The target was the addiction module antitoxin RelB from the Parcubacteria group.

Target sequence: MFEITYHKKIVDDISIISSSHKNAIKKAIEEKLTNSPDFFGKPLQFSLAGLRSLRVGDYRIIFQLKKKEVFIILIAHRSVVYTLVNKRI

Starting antibody Fv, each chain numbered sequentially: VH: EVQLLESGGGLVQPGGSLRLSCAASGFTFSLYGMSWVRQAPGKGLEWVSAISHEGTRTYYADSVKGRFTISRDNSKNTLYLQMNSLRAEDTAVYYCAKIALLTDTFDFWGQGTLVTVSS VL: DIVMTQSPDSLAVSLGERATINCKSSQSLFDSLEGDNFLAWYQQKPGQPPKLLIYWADIRASGVPDRFSGSGSGTDFTLTISSLQAEDVAVYYCQQTLTYYWTFGQGTKVEIK

Computed backbone of the complex, before any changes:
Amino acid sequence: MFEITYHKKIVDDISIISSSHKNAIKKAIEEKLTNSPDFFGKPLQFSLAGLRSLRVGDYRIIFQLKKKEVFIILIAHRSVVYTLVNKRI
Amino acid sequence: EVQLLESGGGLVQPGGSLRLSCAASGFTFSLYGMSWVRQAPGKGLEWVSAISHEGTRTYYADSVKGRFTISRDNSKNTLYLQMNSLRAEDTAVYYCAKIALLTDTFDFWGQGTLVTVSS
Amino acid sequence: DIVMTQSPDSLAVSLGERATINCKSSQSLFDSLEGDNFLAWYQQKPGQPPKLLIYWADIRASGVPDRFSGSGSGTDFTLTISSLQAEDVAVYYCQQTLTYYWTFGQGTKVEIK
Repeated sequence: MFEITYHKKIVDDISIISSSHKNAIKKAIEEKLTNSPDFFGKPLQFSLAGLRSLRVGDYRIIFQLKKKEVFIILIAHRSVVYTLVNKRI
Repeated sequence: EVQLLESGGGLVQPGGSLRLSCAASGFTFSLYGMSWVRQAPGKGLEWVSAISHEGTRTYYADSVKGRFTISRDNSKNTLYLQMNSLRAEDTAVYYCAKIALLTDTFDFWGQGTLVTVSS
Repeated sequence: DIVMTQSPDSLAVSLGERATINCKSSQSLFDSLEGDNFLAWYQQKPGQPPKLLIYWADIRASGVPDRFSGSGSGTDFTLTISSLQAEDVAVYYCQQTLTYYWTFGQGTKVEIK
């Protein structure tokens, strides 16, 4: 199983998300990324190695996959996630 | 603000060689993959080559494979395209493009540099 | 290789009217893991480089006016300019961004009627 760790700004990311969407995101992280993060995340081809994206509805969870760790970098709506990821990394 | 500035274009004979450069600024160059895209006069866009952020993975269109070499120097924030065995059909404006995270789009482009291959 | 085909090759539209450009891919551009269609649209004005308009089929890039919208899924995609302006005269390209060997549509020239 993988250990899940969070970027310090994740608290800010989720502060603007409804309780129902937060619950769905939390469930997806716990169920999908703890056990099979390499199956559920799409790898980036040309950018930082190990950077991946998980979809939950219209939200995207950007994470870095390390040997036994999943580091959650950003949680955001699909309409802004590309812009925000450039600032987060 | 992201800026990409191509240079090194010019007139060259068939079979000749030319090296293009792309100077990057306004973003952390070493975090992003880069690409070359060309456009023959009056024609559409054609992807040429791409390189990973660390420079270890390279990809080429079949039309240029074996003749062109993409490279980068992250210490100089510069992308390169070495073009050998040039042909008339390589005549085009060559654009440098930044590969976007997540979407794999070309989100920023340079102004281009013209390469003319003519006898 | 994923072949991208645009239609029409050119169109003329009166100022303030709707322009519609179609793009068809030879393979589905939907990635089930990412949950998005890997389809982009670019605008190229005369004498300028291309500029990204739309990514993931329907998200406007920063600074792109509301009159531009993208739609479609799988293999069939559409770019719509809801009220054509003079500055929208350009060639528009679709692009698949799903694979390592990016391919573009042949382009659609949009003119004022």

All structures here were modeled, and every effect on binding is an estimate, untested by experiment.

## VH Y59V/D104L

We begin with VH Y59V/D104L. Y59, in CDR-H2, lay against target F46, while D104, in CDR-H3, had no lasting contact. The predicted result was no net effect on binding. Valine still reached F46 and leucine found no partner, though VH I99 and VL W102 lost touch with F46. We kept the starting design.

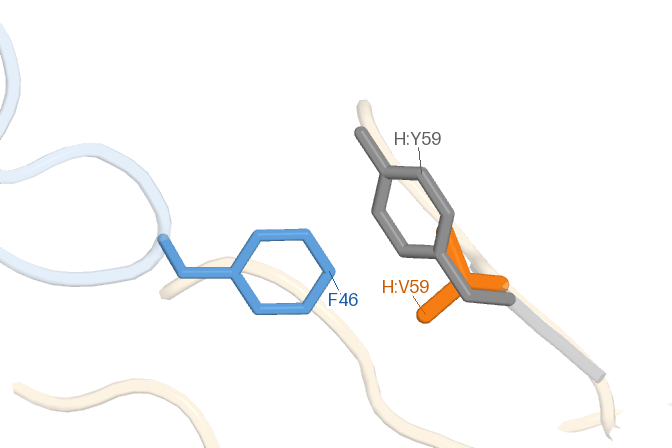
VH Y59V beside target F46, with the old side chain gray, the new one orange and target residues blue. Here and below, any dashes link polar atoms that lie close in one sampled model; the text follows the consensus of the predictions, so the two can differ.

## VH S52R, VL I59L

VH S52 rested on target F46, and VL I59, in CDR-L2, on target R78 and S79. Once VH S52R and VL I59L were introduced, the modeled binder was neither tighter nor weaker. Both positions held their contacts, and arginine added a hydrogen bond to the target's Q45 backbone, without evident benefit. Neither mutation was retained.

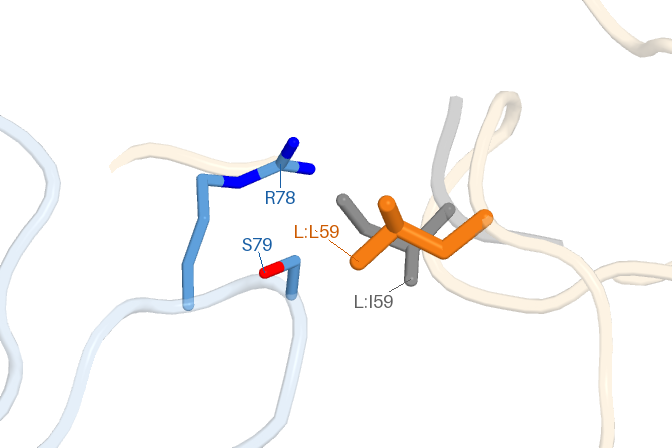
VL I59L with target R78 and S79.

## VH D107E

VH D107E lengthened a CDR-H3 acid that touched and hydrogen-bonded to target Y82. Predicted binding was lower, so aspartate stayed. Glutamate preserved those contacts, but VH H53 lost its backbone-to-backbone hydrogen bond with target F46. Perhaps accommodating the extra methylene shifted the fit.

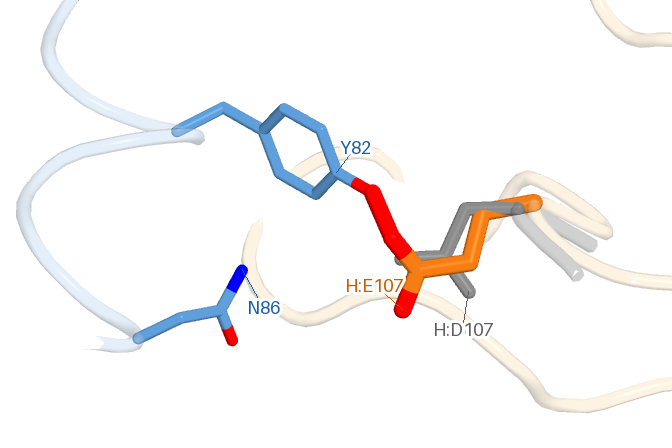
VH D107E with target Y82 and N86.

## VL L33Q/A61E

Now consider VL L33Q/A61E. L33, in CDR-L1, skimmed target F39 through K42 and R55; A61, in CDR-L2, had no regular partner. Modeled engagement intensified, and this mutant became the best design so far. Glutamine settled against target K42 and glutamate grazed target Y82, while VH R57 gained a hydrogen bond to target Q45 and VL F38 left K42. Polar residues may suit these edges, but we cannot credit either alone.

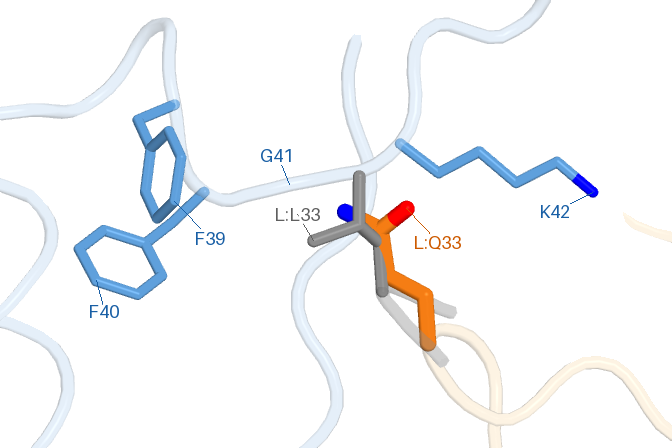
VL L33Q with target F39, F40, G41 and K42.

## VH H53S

VH H53S replaced a CDR-H2 histidine that lay along target F46, S47 and L48 and hydrogen-bonded to the S47 backbone. No net effect on binding was predicted, and histidine remained. Serine formed hydrogen bonds along that stretch of backbone, possibly offsetting reduced packing and the loss of VH R57's bond to target Q45.

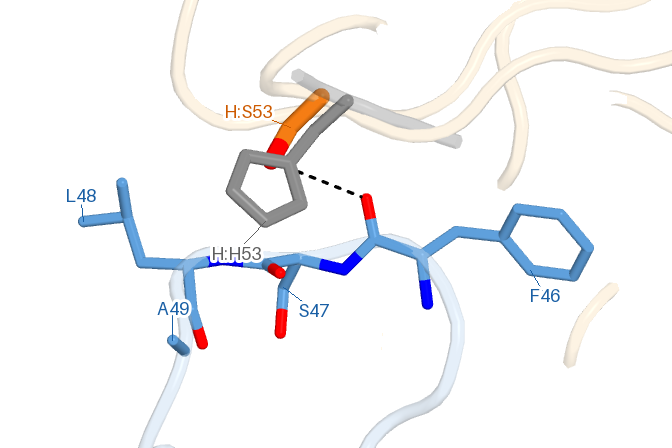
VH H53S with target F46, S47, L48 and A49.

## VL E34A

VL E34, in CDR-L1, hydrogen-bonded to target R60 through its backbone. With E34A, the binder was predicted to be neither tighter nor weaker, so we kept glutamate. The backbone bond survived, as it needed no particular side chain. Alanine and VL F38 also met target K42, and VL G35 bonded to R60, without apparent gain.

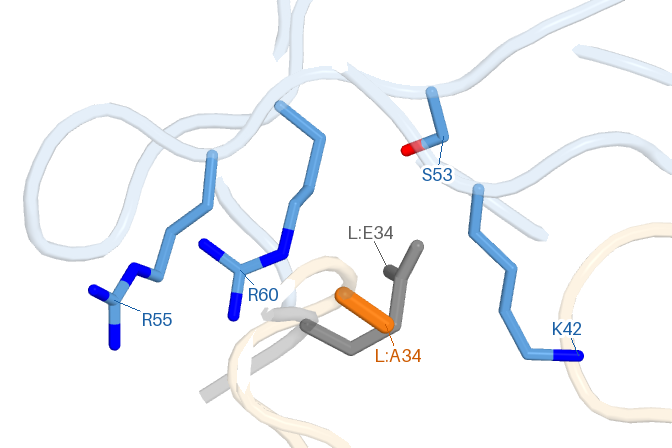
VL E34A with target K42, S53, R55 and R60.

## VL D36E/W102F

Next came VL D36E/W102F. D36, in CDR-L1, formed salt bridges with target R60 and R78, and W102, in CDR-L3, leaned on target F46. Computed binding was higher, and both mutations were carried forward. Glutamate kept the bridges and added packing against R78, while phenylalanine stayed on F46. Nearby, VL D31 and F38 settled onto target K42, and VL S32 hydrogen-bonded to target R55. Longer reach may have seated CDR-L1 better, though the smaller ring could equally have helped.

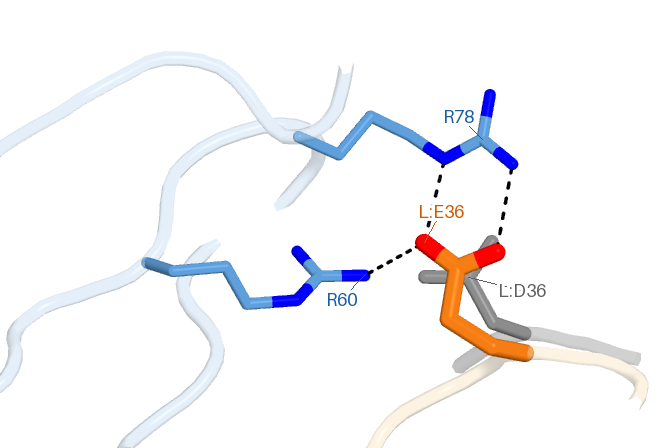
VL D36E with target R60 and R78.

## VH L31I

VH L31I altered a CDR-H1 leucine nestled against target L48 and I89. Predicted engagement persisted unchanged, and leucine stayed. Isoleucine kept both partners and added a backbone hydrogen bond with L48. This greasy patch seemed to accept either isomer.

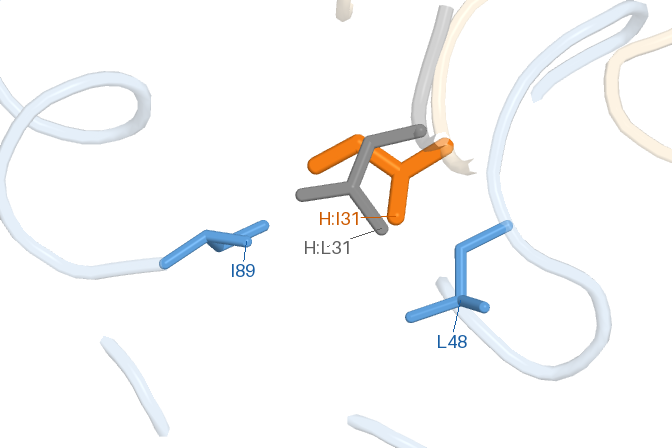
VH L31I with target L48 and I89.

## VH L102G

VH L102G removed a CDR-H3 side chain surrounded by target L44, I62, V81, Y82 and V85. What followed was a large predicted impairment, and the mutant was dropped. Glycine only brushed L44 and Y82. Its neighbors VH A100 and T103 lost Y82, and VH L101 lost target I89. Removing leucine probably both emptied a hydrophobic pocket and loosened the loop.

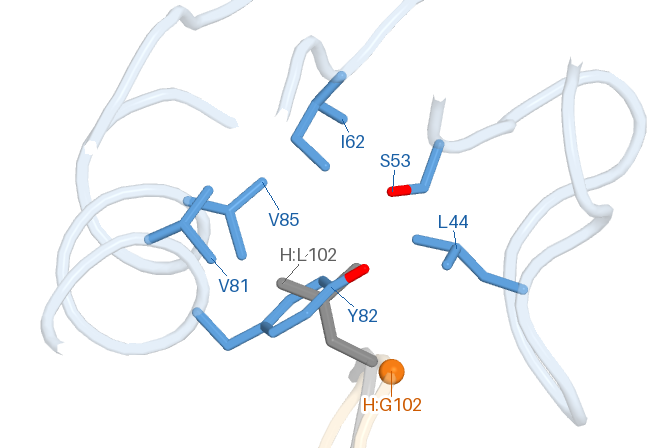
VH L102G with target L44, I62, V81, Y82 and V85.

## VH T103I

Next door, VH T103 rested against target Y82. Once T103I was introduced, the modeled binder became tighter, giving a new best design so far. Isoleucine had the same partner, although VL F38 slipped off target K42. Replacing a hydroxyl with an ethyl group plausibly offered the ring more nonpolar surface while preserving threonine's branched shape.

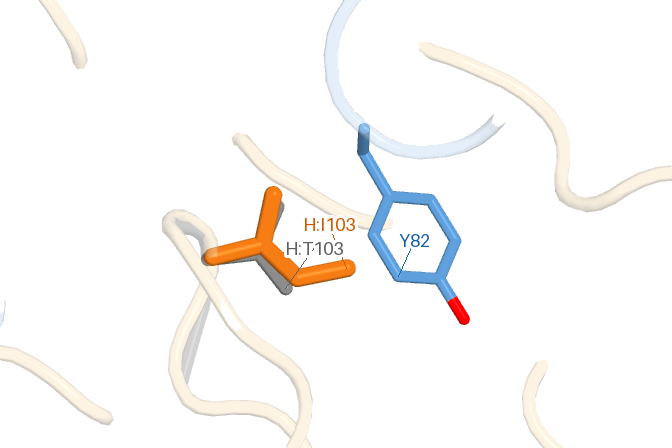
VH T103I with target Y82.

## VH L31I on the updated design

VH L31I returned in this new background, where leucine still touched target L48 and I89. Predicted binding was steady, and we retained leucine. Isoleucine again kept the packing and added the L48 backbone bond, while VH H53 stopped packing against target F46. An extra hydrogen bond evidently need not bring an advantage.

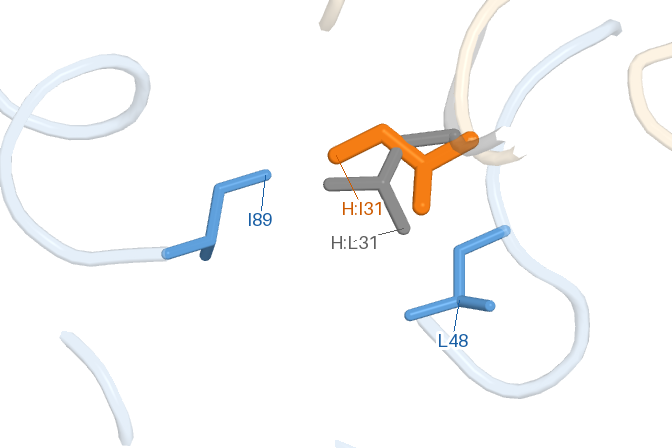
VH L31I in the updated design, with target L48 and I89.

## VL F38W/D58G

VL F38W/D58G changed a CDR-L1 ring that grazed target K42 and a CDR-L2 acid paired with target R78. Modeled engagement waned, and both mutations were discarded. Tryptophan came no closer to engaging K42, glycine lost the salt bridge, and other contacts with target K42 and Q45 disappeared. The missing charge was a plausible cause, though it was never tested alone.

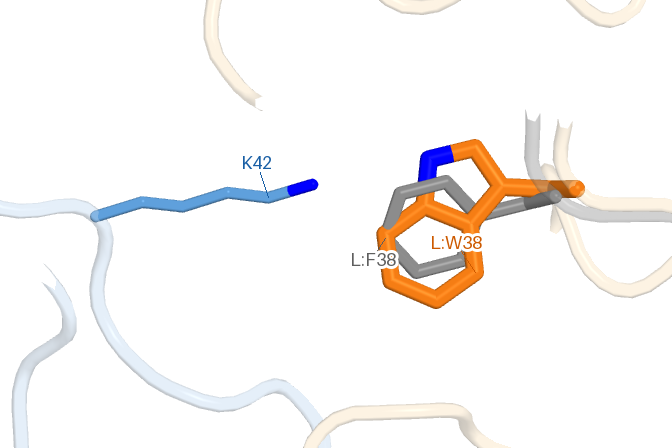
VL F38W with target K42.

## VH I103F, VL E34D

This mutant combined VH I103F with VL E34D. Isoleucine had covered target Y82; glutamate by now hydrogen-bonded to target S53 and R60 and formed a salt bridge with R60. The prediction was severe impairment, and neither mutation was kept. The model could not place the antibody reliably, so the contacts offered no explanation. Crowding by the ring or a poorly placed acid remained guesses.

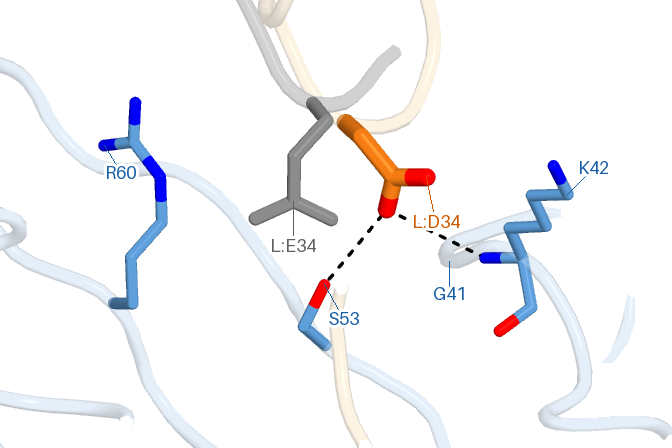
VL E34D with target G41, K42, S53 and R60.

## VH D104T

VH D104 had come to rest against target Q45. With D104T, the binder was expected to be neither tighter nor weaker, so aspartate stayed. Threonine kept that contact, though a few others faded elsewhere. As the earlier leucine mutant also suggested, charge seemed dispensable here.

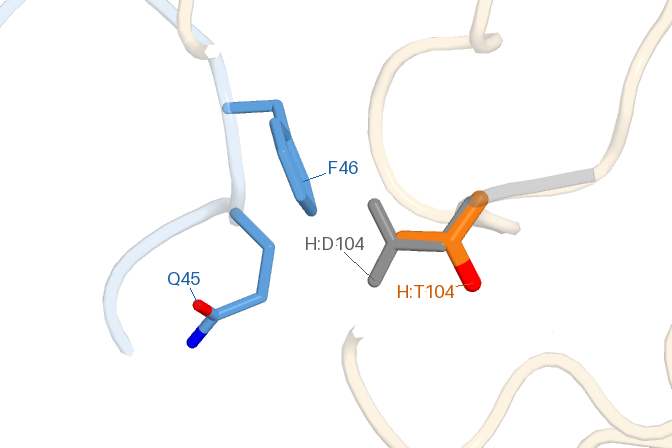
VH D104T with target Q45 and F46.

## VH H53A

VH H53A revisited the histidine, now lying along target F46 through L48 and hydrogen-bonded to the backbone of F46, S47 and A49. Predicted binding was higher, and alanine was adopted. It kept the F46 backbone bond and the packing on S47 and L48, while VL E61 gained a hydrogen bond to target Y82. Since serine had only tied in an earlier background, smallness alone was an incomplete explanation; a nonpolar methyl may have fitted better.

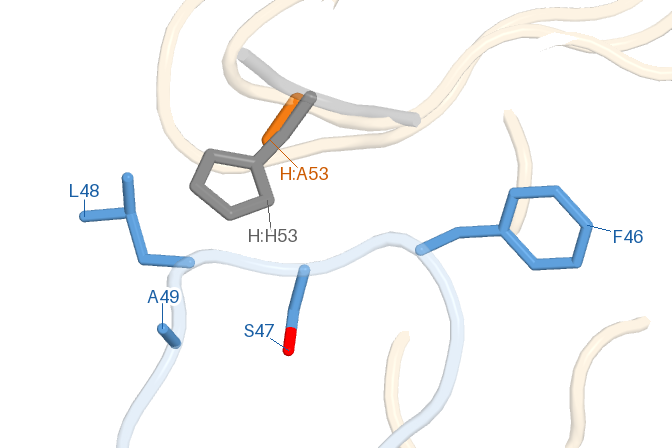
VH H53A with target F46, S47, L48 and A49.

## VL I59A

VL I59A trimmed the side chain lying against target R78 and S79. Computed engagement waned, so isoleucine stayed. Alanine reached neither residue, and VL D31 lost its packing on target K42. Given that leucine had been tolerated in a double mutant, this position probably needed hydrophobic bulk.

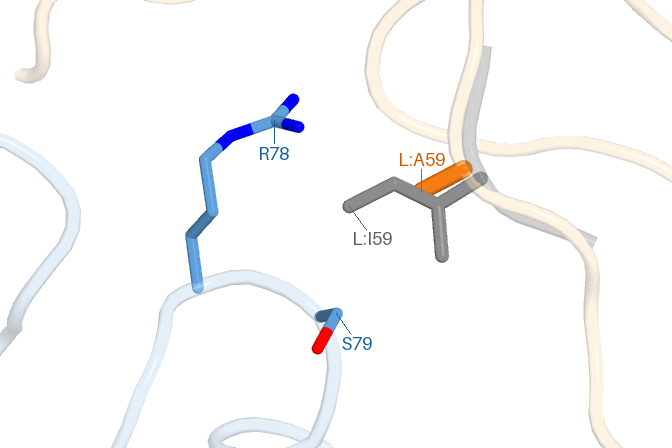
VL I59A with target R78 and S79.

## What the target wants

The best design overall carried VH H53A/T103I and VL L33Q/D36E/A61E/W102F. It was predicted to bind far better than the start, with a confidently modeled interface.

Its sequence was: VH: EVQLLESGGGLVQPGGSLRLSCAASGFTFSLYGMSWVRQAPGKGLEWVSAISAEGTRTYYADSVKGRFTISRDNSKNTLYLQMNSLRAEDTAVYYCAKIALLIDTFDFWGQGTLVTVSS VL: DIVMTQSPDSLAVSLGERATINCKSSQSLFDSQEGENFLAWYQQKPGQPPKLLIYWADIRESGVPDRFSGSGSGTDFTLTISSLQAEDVAVYYCQQTLTYYFTFGQGTKVEIK

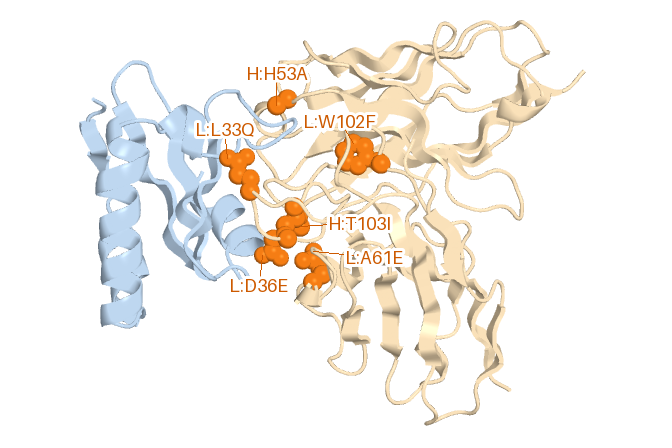
The final complex, with the target pale blue, the binder pale orange and side chains that differ from the start as orange spheres.

So what did the predictions favor? First, a hydrophobic CDR-H3, with leucine at VH 102 reaching target L44, I62 and V81, and isoleucine at VH 103 against target Y82, alongside the short acid VH D107. Second, a snug enclosure for target F46, including VH Y59 and VL F102, with VH G33 and the small VH A53 bonding to its backbone. Third, acids facing the target's basic residues: VL D31 at K42, VL E36 between R60 and R78, and VL D58 at R78, supported by a bulky aliphatic residue at VL 59. Polar VL Q33 and E61 completed the edges, though their benefit, like that of VL E36 and F102, was seen only as a pair.

The models tolerated the substitutions tried at VH 31 and 104. They argued against stripping VH L102, shrinking VL I59 or lengthening VH D107, and against the combinations VL F38W/D58G and VH I103F with VL E34D.